# Fitting a Minibinder to a DNA Repair Methyltransferase

How can one small protein complement a surface that mixes positive charge, hydroxyl groups and exposed hydrocarbon? Burying a nonpolar patch is usually rewarded, but burying a polar group costs it its water, and a partner must make up the loss. That is the problem posed by this site on a bacterial methylated-DNA--protein-cysteine methyltransferase.

Target sequence: MYYMTKNTPAGELLLTSDGKNVTGIHWQSFKRCPVVSPDWIEDETVFQEPLKQLDEYFQGKRRTFTFPYTFHGTDFQKRVWHALEHIPYGETSSYQKIASSIGKPHAVRAVGTAIGSNPISIAVPCHRVLRTDGGLGGYAGGLASKRLLLRTEEV

Starting binder, a helical minibinder of 64 residues: QEDELDAEQYFTLAEIMEKLLKSLGIKDEKKQKKYIDEFFDRVDDDKELRKFMLKFLKEYKKAQ

The two are predicted to dock like this:
């Protein structure tokens, strides 16, 4: 496992990779942020493209991410995370809309929990999911980070 | 916390509840959603019910 840490305007990130794909972009403030294992290798060079794209995003110059990433999780989690990928930059969705989009309109609590476990923050846009009443709901990086990401996208 | 449900556990319970409601003749989706939401409000608010549901899910998974 390769890793690095990165400061952003929205908070501190832990990036992880298997050498081919980004496997994680985690807020270090999140209580379930992975703990770096002694056998992990700190190597910024593995992350050159993700770092460039994150910088461009926070500069307002990038709307979509194209670096390779892969999901590790249950089949249900992956269905939810793939549904998140379809929420356009500058737009929002709701927990109910995500649940309905995967054919499971009664599974809103399960969807919310899976969204909160999104392994690839920012690039997989869980920050774009709001409550039906327009409330922010939750966010792994905290609501200040969520608001900043939404403001970056002019929402 | 060790007594919190994960996404898969919530999903399994939602599927069980949907099947139960249909078997009881409750086919209206709005009514199904209301019952399922109320059930999960109770599970989220009641630690002892949450612990019971976690034990139930462990046994349910063994029977699959």
């Amino acid at each position: 496992m390769y890793y690095m840490t990165k400061n952003t305007p929205a908070g501190e990130l832990l990036l992880t990779s298997d050498g081919k794909n980004v496997t994680g972009i985690h807020w270090q403030s999140f209580k379930r942020c992975p703990v770096v294992s002694p056998d992990w290798i700190e190597d910024e060079t593995v992350f050159q493209e993700p770092l460039k794209q994150l910088d461009e995003y926070f500069q307002g110059k990038r709307r979509t991410f194209t670096f390779p990433y892969t999901f590790h999780g249950t089949d249900f989690q992956k269905r939810v995370w793939h549904a998140l990928e379809h929420i356009p930059y500058g737009e929002t969705s709701s927990y109910q809309k995500i649940a309905s989009s995967i054919g499971k309109p009664h599974a809103v609590r399960a969807v919310g929990t899976a969204i909160g476990s999104n392994p690839i923050s920012i690039a997989v846009p869980c920050h774009r999911v709001l409550r039906t009443d327009g409330g922010l709901g939750g966010y792994a990086g905290g609501l200040a980070s969520k608001r900043l990401l939404l403001r970056t996208e002019e929402v | 916390q060790e007594d919190e449900l994960d996404a898969e556990q919530y999903f399994t319970l939602a599927e069980i509840m949907e099947k139960l409601l249909k078997s009881l003749g409750i086919k209206d989706e709005k009514k199904q959603k209301k019952y399922i939401d109320e059930f999960f409000d109770r599970v989220d608010d009641d630690k002892e019910l949450r612990k019971f549901m976690l034990k139930f899910l462990k046994e349910y998974k063994k029977a699959q």

Nothing here is tested at the bench: all structures and effects on binding are model predictions.

At the outset, the binder's first helix lies across the target's Thr74, Phe76, Lys104, Ala107, Ala110, Thr113 and Ala114. Its first and second helices both reach the target's His106 and Arg109. Each design is made from, and compared with, the best one so far, called the reference. Edits are always in the binder.

## The first helix and the Arg109 patch

Problem: Are Asp6 to Asn and Ala7 to Phe, made together, favorable for binding?

Solution: No, they are predicted to be unfavorable, and the reference stays. Asp6, in the loop before the first helix, only grazes the target's Thr113, while Ala7 nestles against the target's Phe76, Thr113 and Ala114. The edited binder has no reliable placement. A phenyl ring may not fit where a methyl group does, though either edit could be responsible.

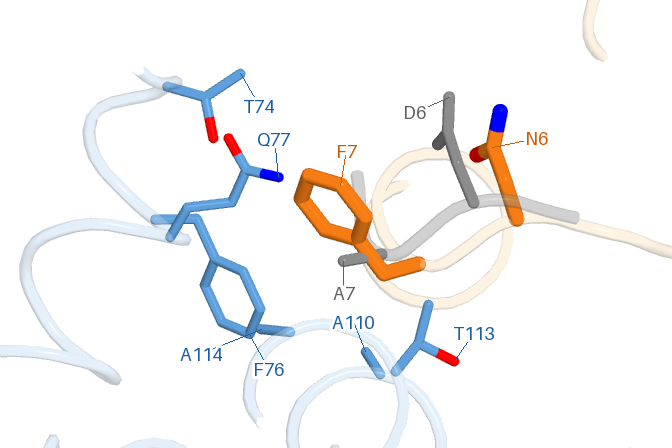
Ala7 to Phe and Asp6 to Asn near the target's Phe76, Thr113 and Ala114, with old side chains gray, new ones orange and target residues blue. Only one of the repeated predictions is pictured each time, with dashes for its possible hydrogen bonds; the discussion ignores those that don't recur across predictions.

Problem: How would Asp37 to Asn, in the second helix, change the interaction?

Solution: It is predicted to strengthen it greatly, and this design becomes the reference. Asp37 hardly meets the target's Arg109, whereas Asn37 hydrogen-bonds to it, and the binder's Lys33 now packs against the target's His106. Losing an acid near an arginine sounds costly, but the binder's Asp41 and Asp44 already pair with that charge. A neutral amide may sit more easily beside them.

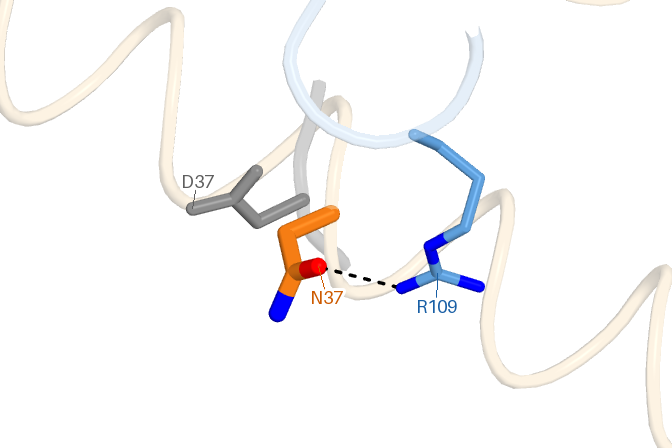
Asp37 to Asn beside the target's Arg109.

Problem: Is combining Glu15 to Leu, Ile36 to Asp and Asp41 to Asn likely to hurt?

Solution: Yes, severely, by prediction, so the reference stands. In it, Glu15 forms a salt bridge with the target's Lys104, Ile36 packs against its His106, and Asp41 pairs with its Arg109. The new design finds no convincing fit. It removes charges from ion pairs and puts one into a nonpolar contact; each is a plausible cost, but we cannot separate them.

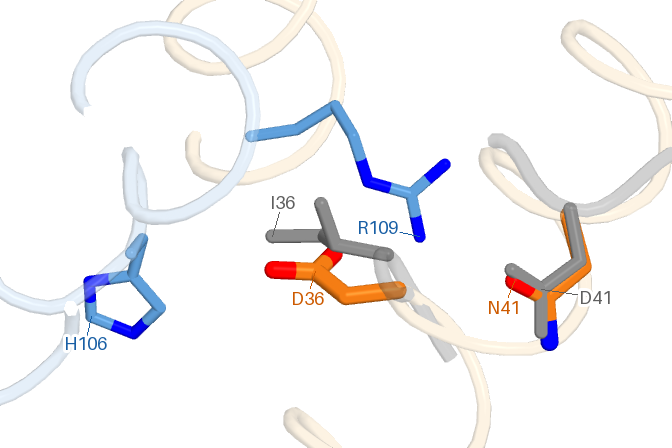
Ile36 to Asp and Asp41 to Asn, laid onto the earlier pose, with the target's His106 and Arg109.

Problem: True or false: with Tyr10 to Glu, in the first helix, the binder binds less well than the reference.

Solution: True, it is predicted to bind far less well, and the edit is dropped. Tyr10 packs against the target's Arg109 and Ala110. Glu10 keeps those contacts, adding a salt bridge to Arg109 and a hydrogen bond to the target's Thr113. Yet the binder's Lys33 and Ile36 leave His106, and its Asn37 loses the bond to Arg109. The local gain seems to come at the second helix's expense.

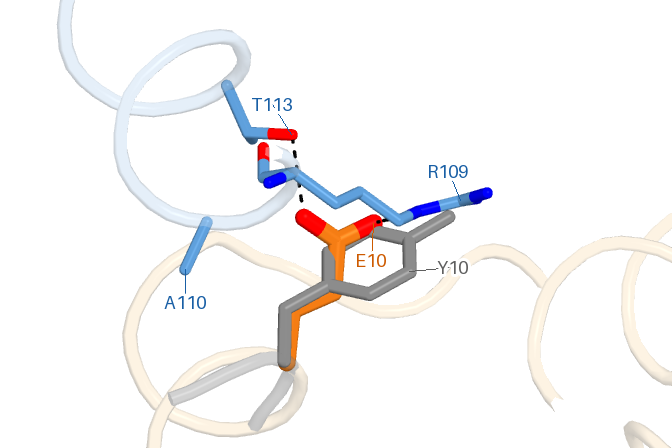
Tyr10 to Glu with the target's Arg109, Ala110 and Thr113.

## Around the His106 loop

Problem: What is the verdict on Lys33 to Phe, in the second helix?

Solution: Unfavorable, with much weaker predicted binding; the reference is unchanged. Lys33 packs against the target's His106, but with Phe33 the model cannot place the binder with confidence. Perhaps a flexible chain can adapt to this loop where a broad, rigid ring cannot.

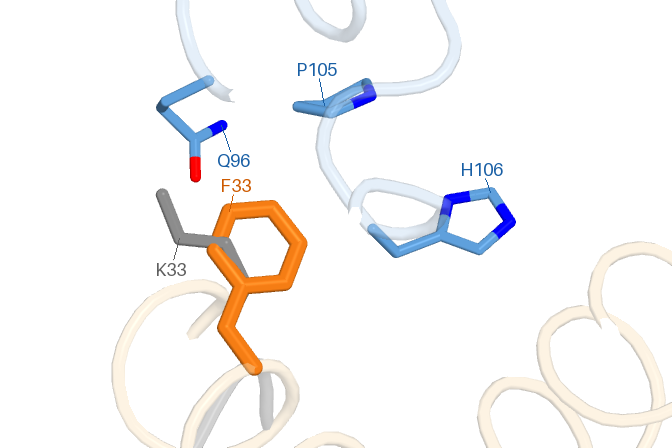
Lys33 to Phe near the target's Gln96, Pro105 and His106.

Problem: Do Glu18 to Pro and Glu29 to Arg make a favorable pair?

Solution: No, the prediction is strongly unfavorable, and neither is kept. Glu18, on the first helix, and Glu29, on the second, both rest against the target's His106; after the edits, the binding position is uncertain. Proline lacks the backbone NH a helix relies on, and arginine reverses a charge beside a basic surface. Either could do the damage.

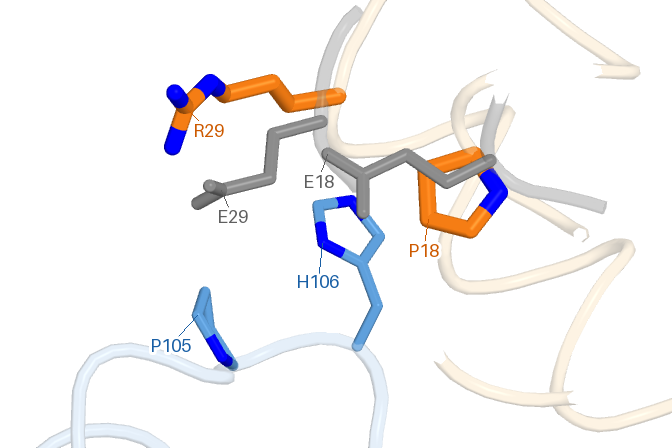
Glu29 to Arg and Glu18 to Pro, laid onto the earlier pose, with the target's Pro105 and His106.

Problem: How would Glu29 to His alone change the interaction?

Solution: It is expected to weaken it sharply, so the reference keeps Glu29. The glutamate's packing on the target's His106 gives way to no dependable arrangement. Both replacements tried here remove a negative charge, which suggests that an acid suits this spot, although side-chain shape may matter too.

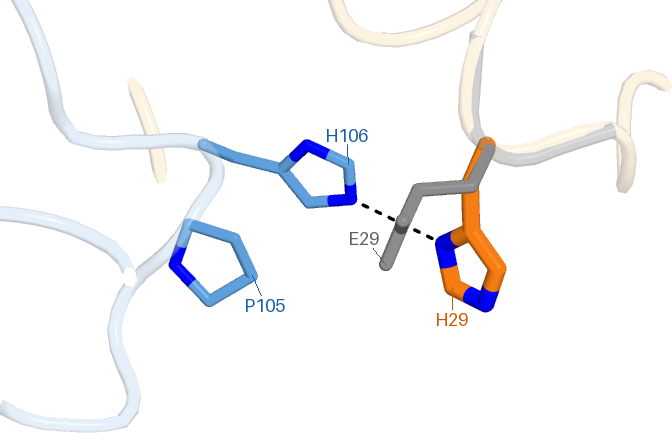
Glu29 to His beside the target's Pro105 and His106.

## The amino terminus and the second helix

Problem: Are Glu4 to Tyr and Asn37 to Glu likely to hurt the interaction?

Solution: Yes, the predicted loss is large, and both are discarded. Glu4, in the opening loop, forms a salt bridge with the target's Lys31, and Asn37 hydrogen-bonds to its Arg109. The edited design has no trustworthy pose. Restoring an acid at 37 may undo the earlier gain, but the edit at 4 prevents a firm conclusion.

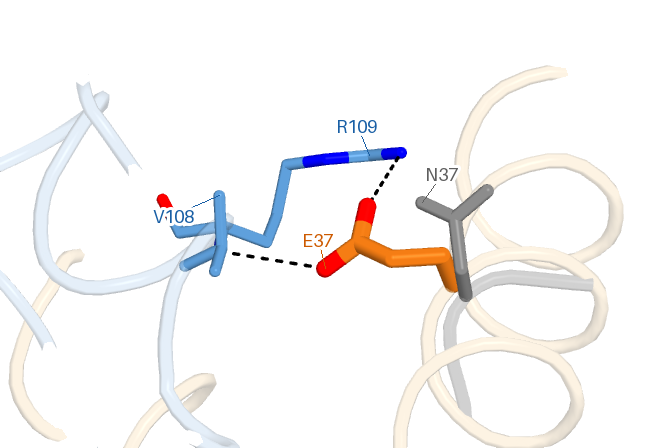
Asn37 to Glu near the target's Val108 and Arg109.

Problem: True or false: Asp44 to Thr leaves the binder worse off than the reference.

Solution: True, predicted binding falls steeply, and Asp44 stays. This second-helix residue forms a salt bridge with the target's Arg109, and with threonine no secure fit emerges. A neutral hydroxyl cannot replace an ion pair, the likely cause. Compare position 37, where the dispensable acid scarcely reached that arginine.

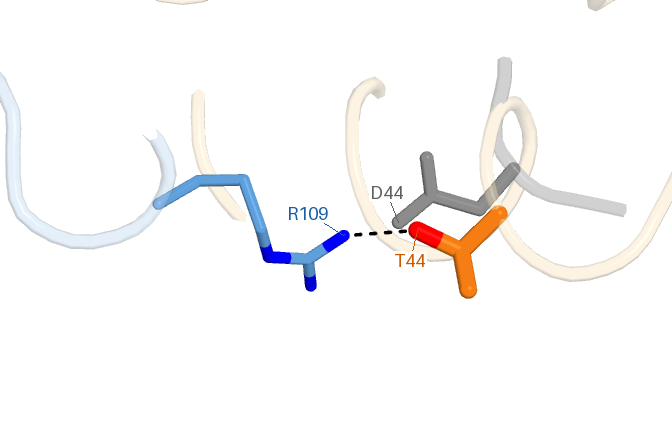
Asp44 to Thr beside the target's Arg109.

Problem: What is the verdict on Lys33 to Ile, Leu49 to Ile and Lys55 to Glu together?

Solution: Favorable, with much stronger predicted binding; all three enter the new reference. Lys33 packs on the target's His106, while Ile33 covers its Pro105 as well, although the binder's Asn37 loses its hydrogen bond to Arg109. Positions 49 and 55, in the third helix, make no lasting target contact before or after. Compact nonpolar packing at 33 is an appealing explanation, but effects on the fold or overall charge could contribute.

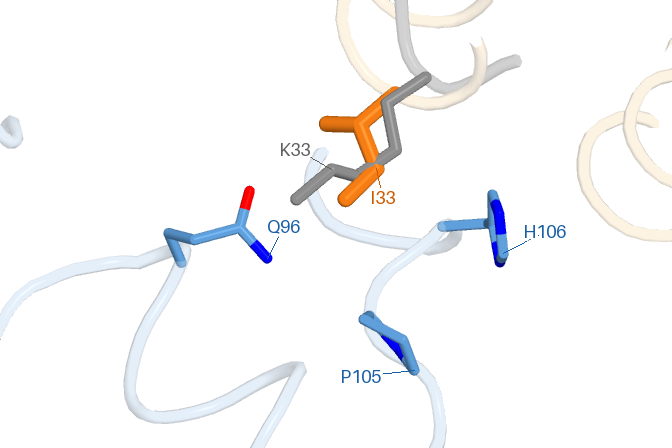
Lys33 to Ile near the target's Gln96, Pro105 and His106.

## The threonine patches and the His106 loop

Problem: Is Tyr10 to Ile a favorable edit?

Solution: No, it is predicted to be very unfavorable, and the reference holds. Tyr10 now spreads over the target's Arg109, Ala110 and Thr113, whereas the Ile10 design cannot be confidently positioned. Since both an acid and a branched hydrocarbon fare poorly, the site probably favors a broad aromatic face.

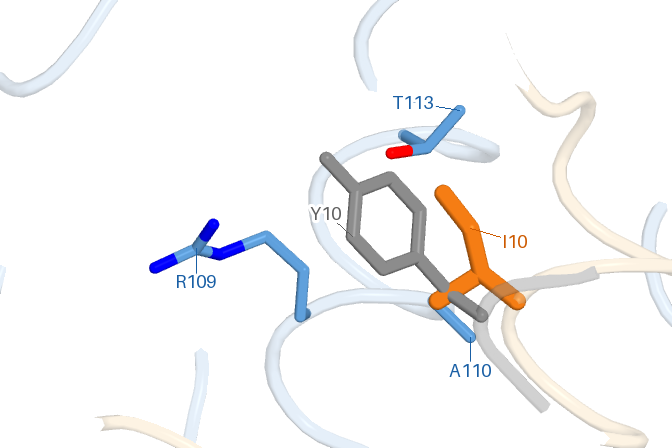
Tyr10 to Ile with the target's Arg109, Ala110 and Thr113.

Problem: How would Gln32 to Glu, in the second helix, affect the interaction?

Solution: It would weaken it greatly, according to the model, so Gln32 remains. The glutamine hydrogen-bonds to the target's His106; Glu32 keeps no consistent target contact, and the binder's Glu15 bonds to His106 instead. The two side chains are nearly the same shape, which points to the lost amide donor or the added charge.

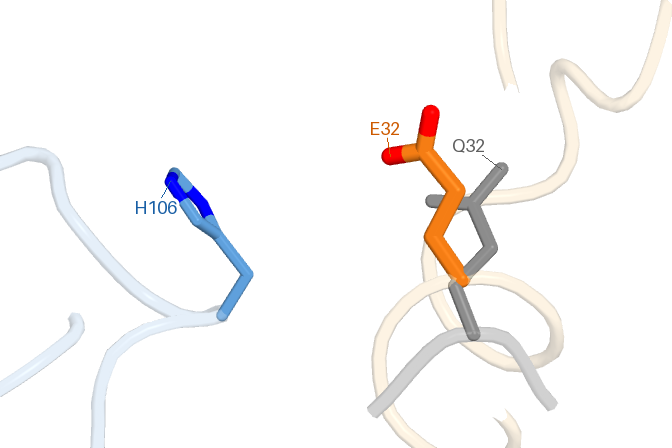
Gln32 to Glu beside the target's His106.

Problem: Is Glu8 to Val, in the first helix, likely to hurt?

Solution: Yes, badly, in the prediction, and it is not retained. Glu8 both packs against the target's Thr74 and hydrogen-bonds to it. Val8 keeps the packing but has no polar side-chain group, so touching this threonine is apparently not enough.

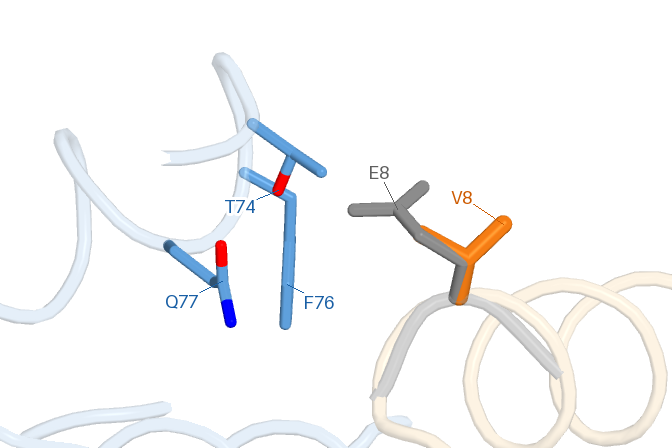
Glu8 to Val near the target's Thr74, Phe76 and Gln77.

Problem: True or false: with Glu4 to Arg and Glu8 to Asp, the binder falls behind the reference.

Solution: False; it is predicted to bind better, and becomes the reference. Asp8 preserves the hydrogen bond and packing with the target's Thr74. Arg4 gives up Glu4's salt bridges to the target's Lys31 and Arg32 and finds no stable partner. These contacts do not explain the gain, and neither edit can be credited alone.

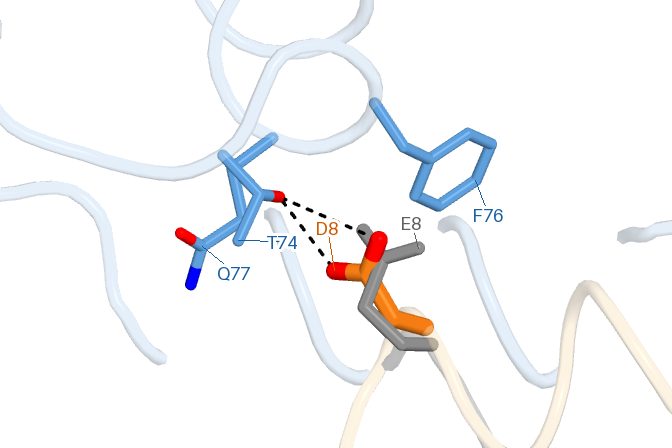
Glu8 to Asp near the target's Thr74, Phe76 and Gln77.

Problem: What is the verdict on Ala7 to Pro?

Solution: Unfavorable: predicted binding is far weaker, and Ala7 stays. Pro7 retains alanine's packing on the target's Phe76, Thr113 and Ala114 and also reaches its Gln77, so lost contacts are not the explanation. The ring may crowd the site or distort the start of the helix. Like the phenylalanine design, this suggests little room for enlargement.

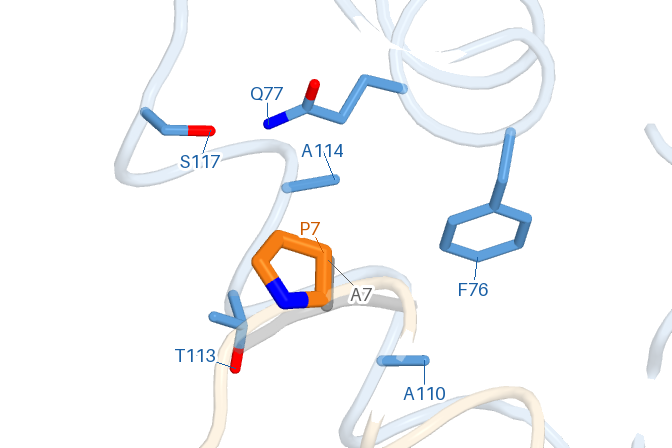
Ala7 to Pro among the target's Phe76, Gln77, Thr113 and Ala114.

Problem: Are Gln1 to Ser, Arg4 to Leu and Ile33 to Val favorable together?

Solution: No, they are predicted to weaken binding, and the reference is kept. In the opening loop, Ser1 brushes the target's Lys31 where Gln1 had no regular partner, and position 4 stays unengaged. Val33 still meets the target's His106 but loses Ile33's contact with Pro105. The shorter reach may be the cost, though it is not tested alone.

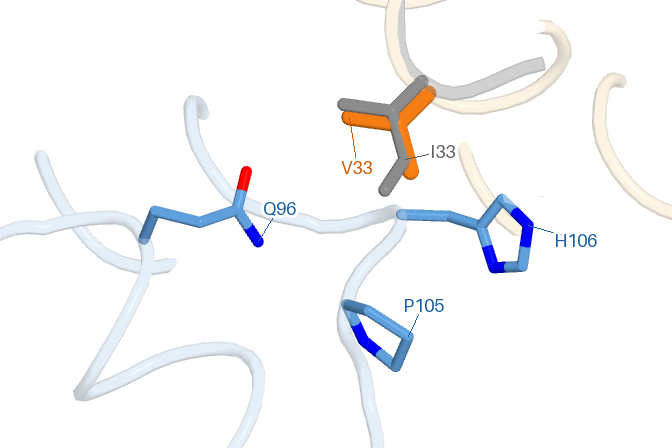
Ile33 to Val near the target's Gln96, Pro105 and His106.

## The interface as a whole

The best design carries Glu4 to Arg, Glu8 to Asp, Lys33 to Ile, Asp37 to Asn, Leu49 to Ile and Lys55 to Glu. It has a confidently modelled interface and far better predicted binding than the start.

Final sequence: QEDRLDADQYFTLAEIMEKLLKSLGIKDEKKQIKYINEFFDRVDDDKEIRKFMLEFLKEYKKAQ

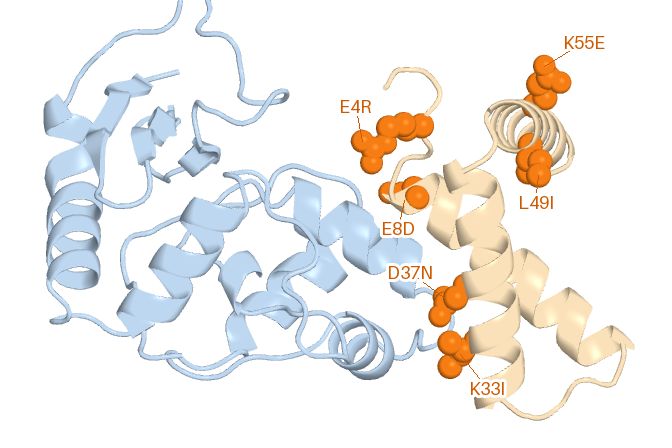
The final complex, with the target pale blue, the binder pale orange and side chains that differ from the start as orange spheres.

What does this target want? On the binder's first helix, the predictions favor a small alanine at 7 against the target's Phe76, an acid at 8 to hydrogen-bond with its Thr74, and tyrosine at 10 across its Arg109, Ala110 and Thr113. The binder's Phe11 and Ala14, never edited, cover the target's Ala107, and its Glu15 pairs with the target's Lys104.

Around the target's Pro105 and His106, they favor glutamate at 29, an amide at 32 and, less certainly, isoleucine at 33, supported by the binder's Glu18 and Ile36. At the target's Arg109, they favor keeping the binder's Asp41 and Asp44 for salt bridges, alongside neutral Asn37 and Phe40, each linked to it by a backbone hydrogen bond in the final model.

The predictions discourage larger residues at 7, an aromatic ring at 33, proline in the first helix, and removal of the acids at 29 and 44. They also discourage adding acids simply because the surface is basic: at 10, 32 and 37, the uncharged residue does better.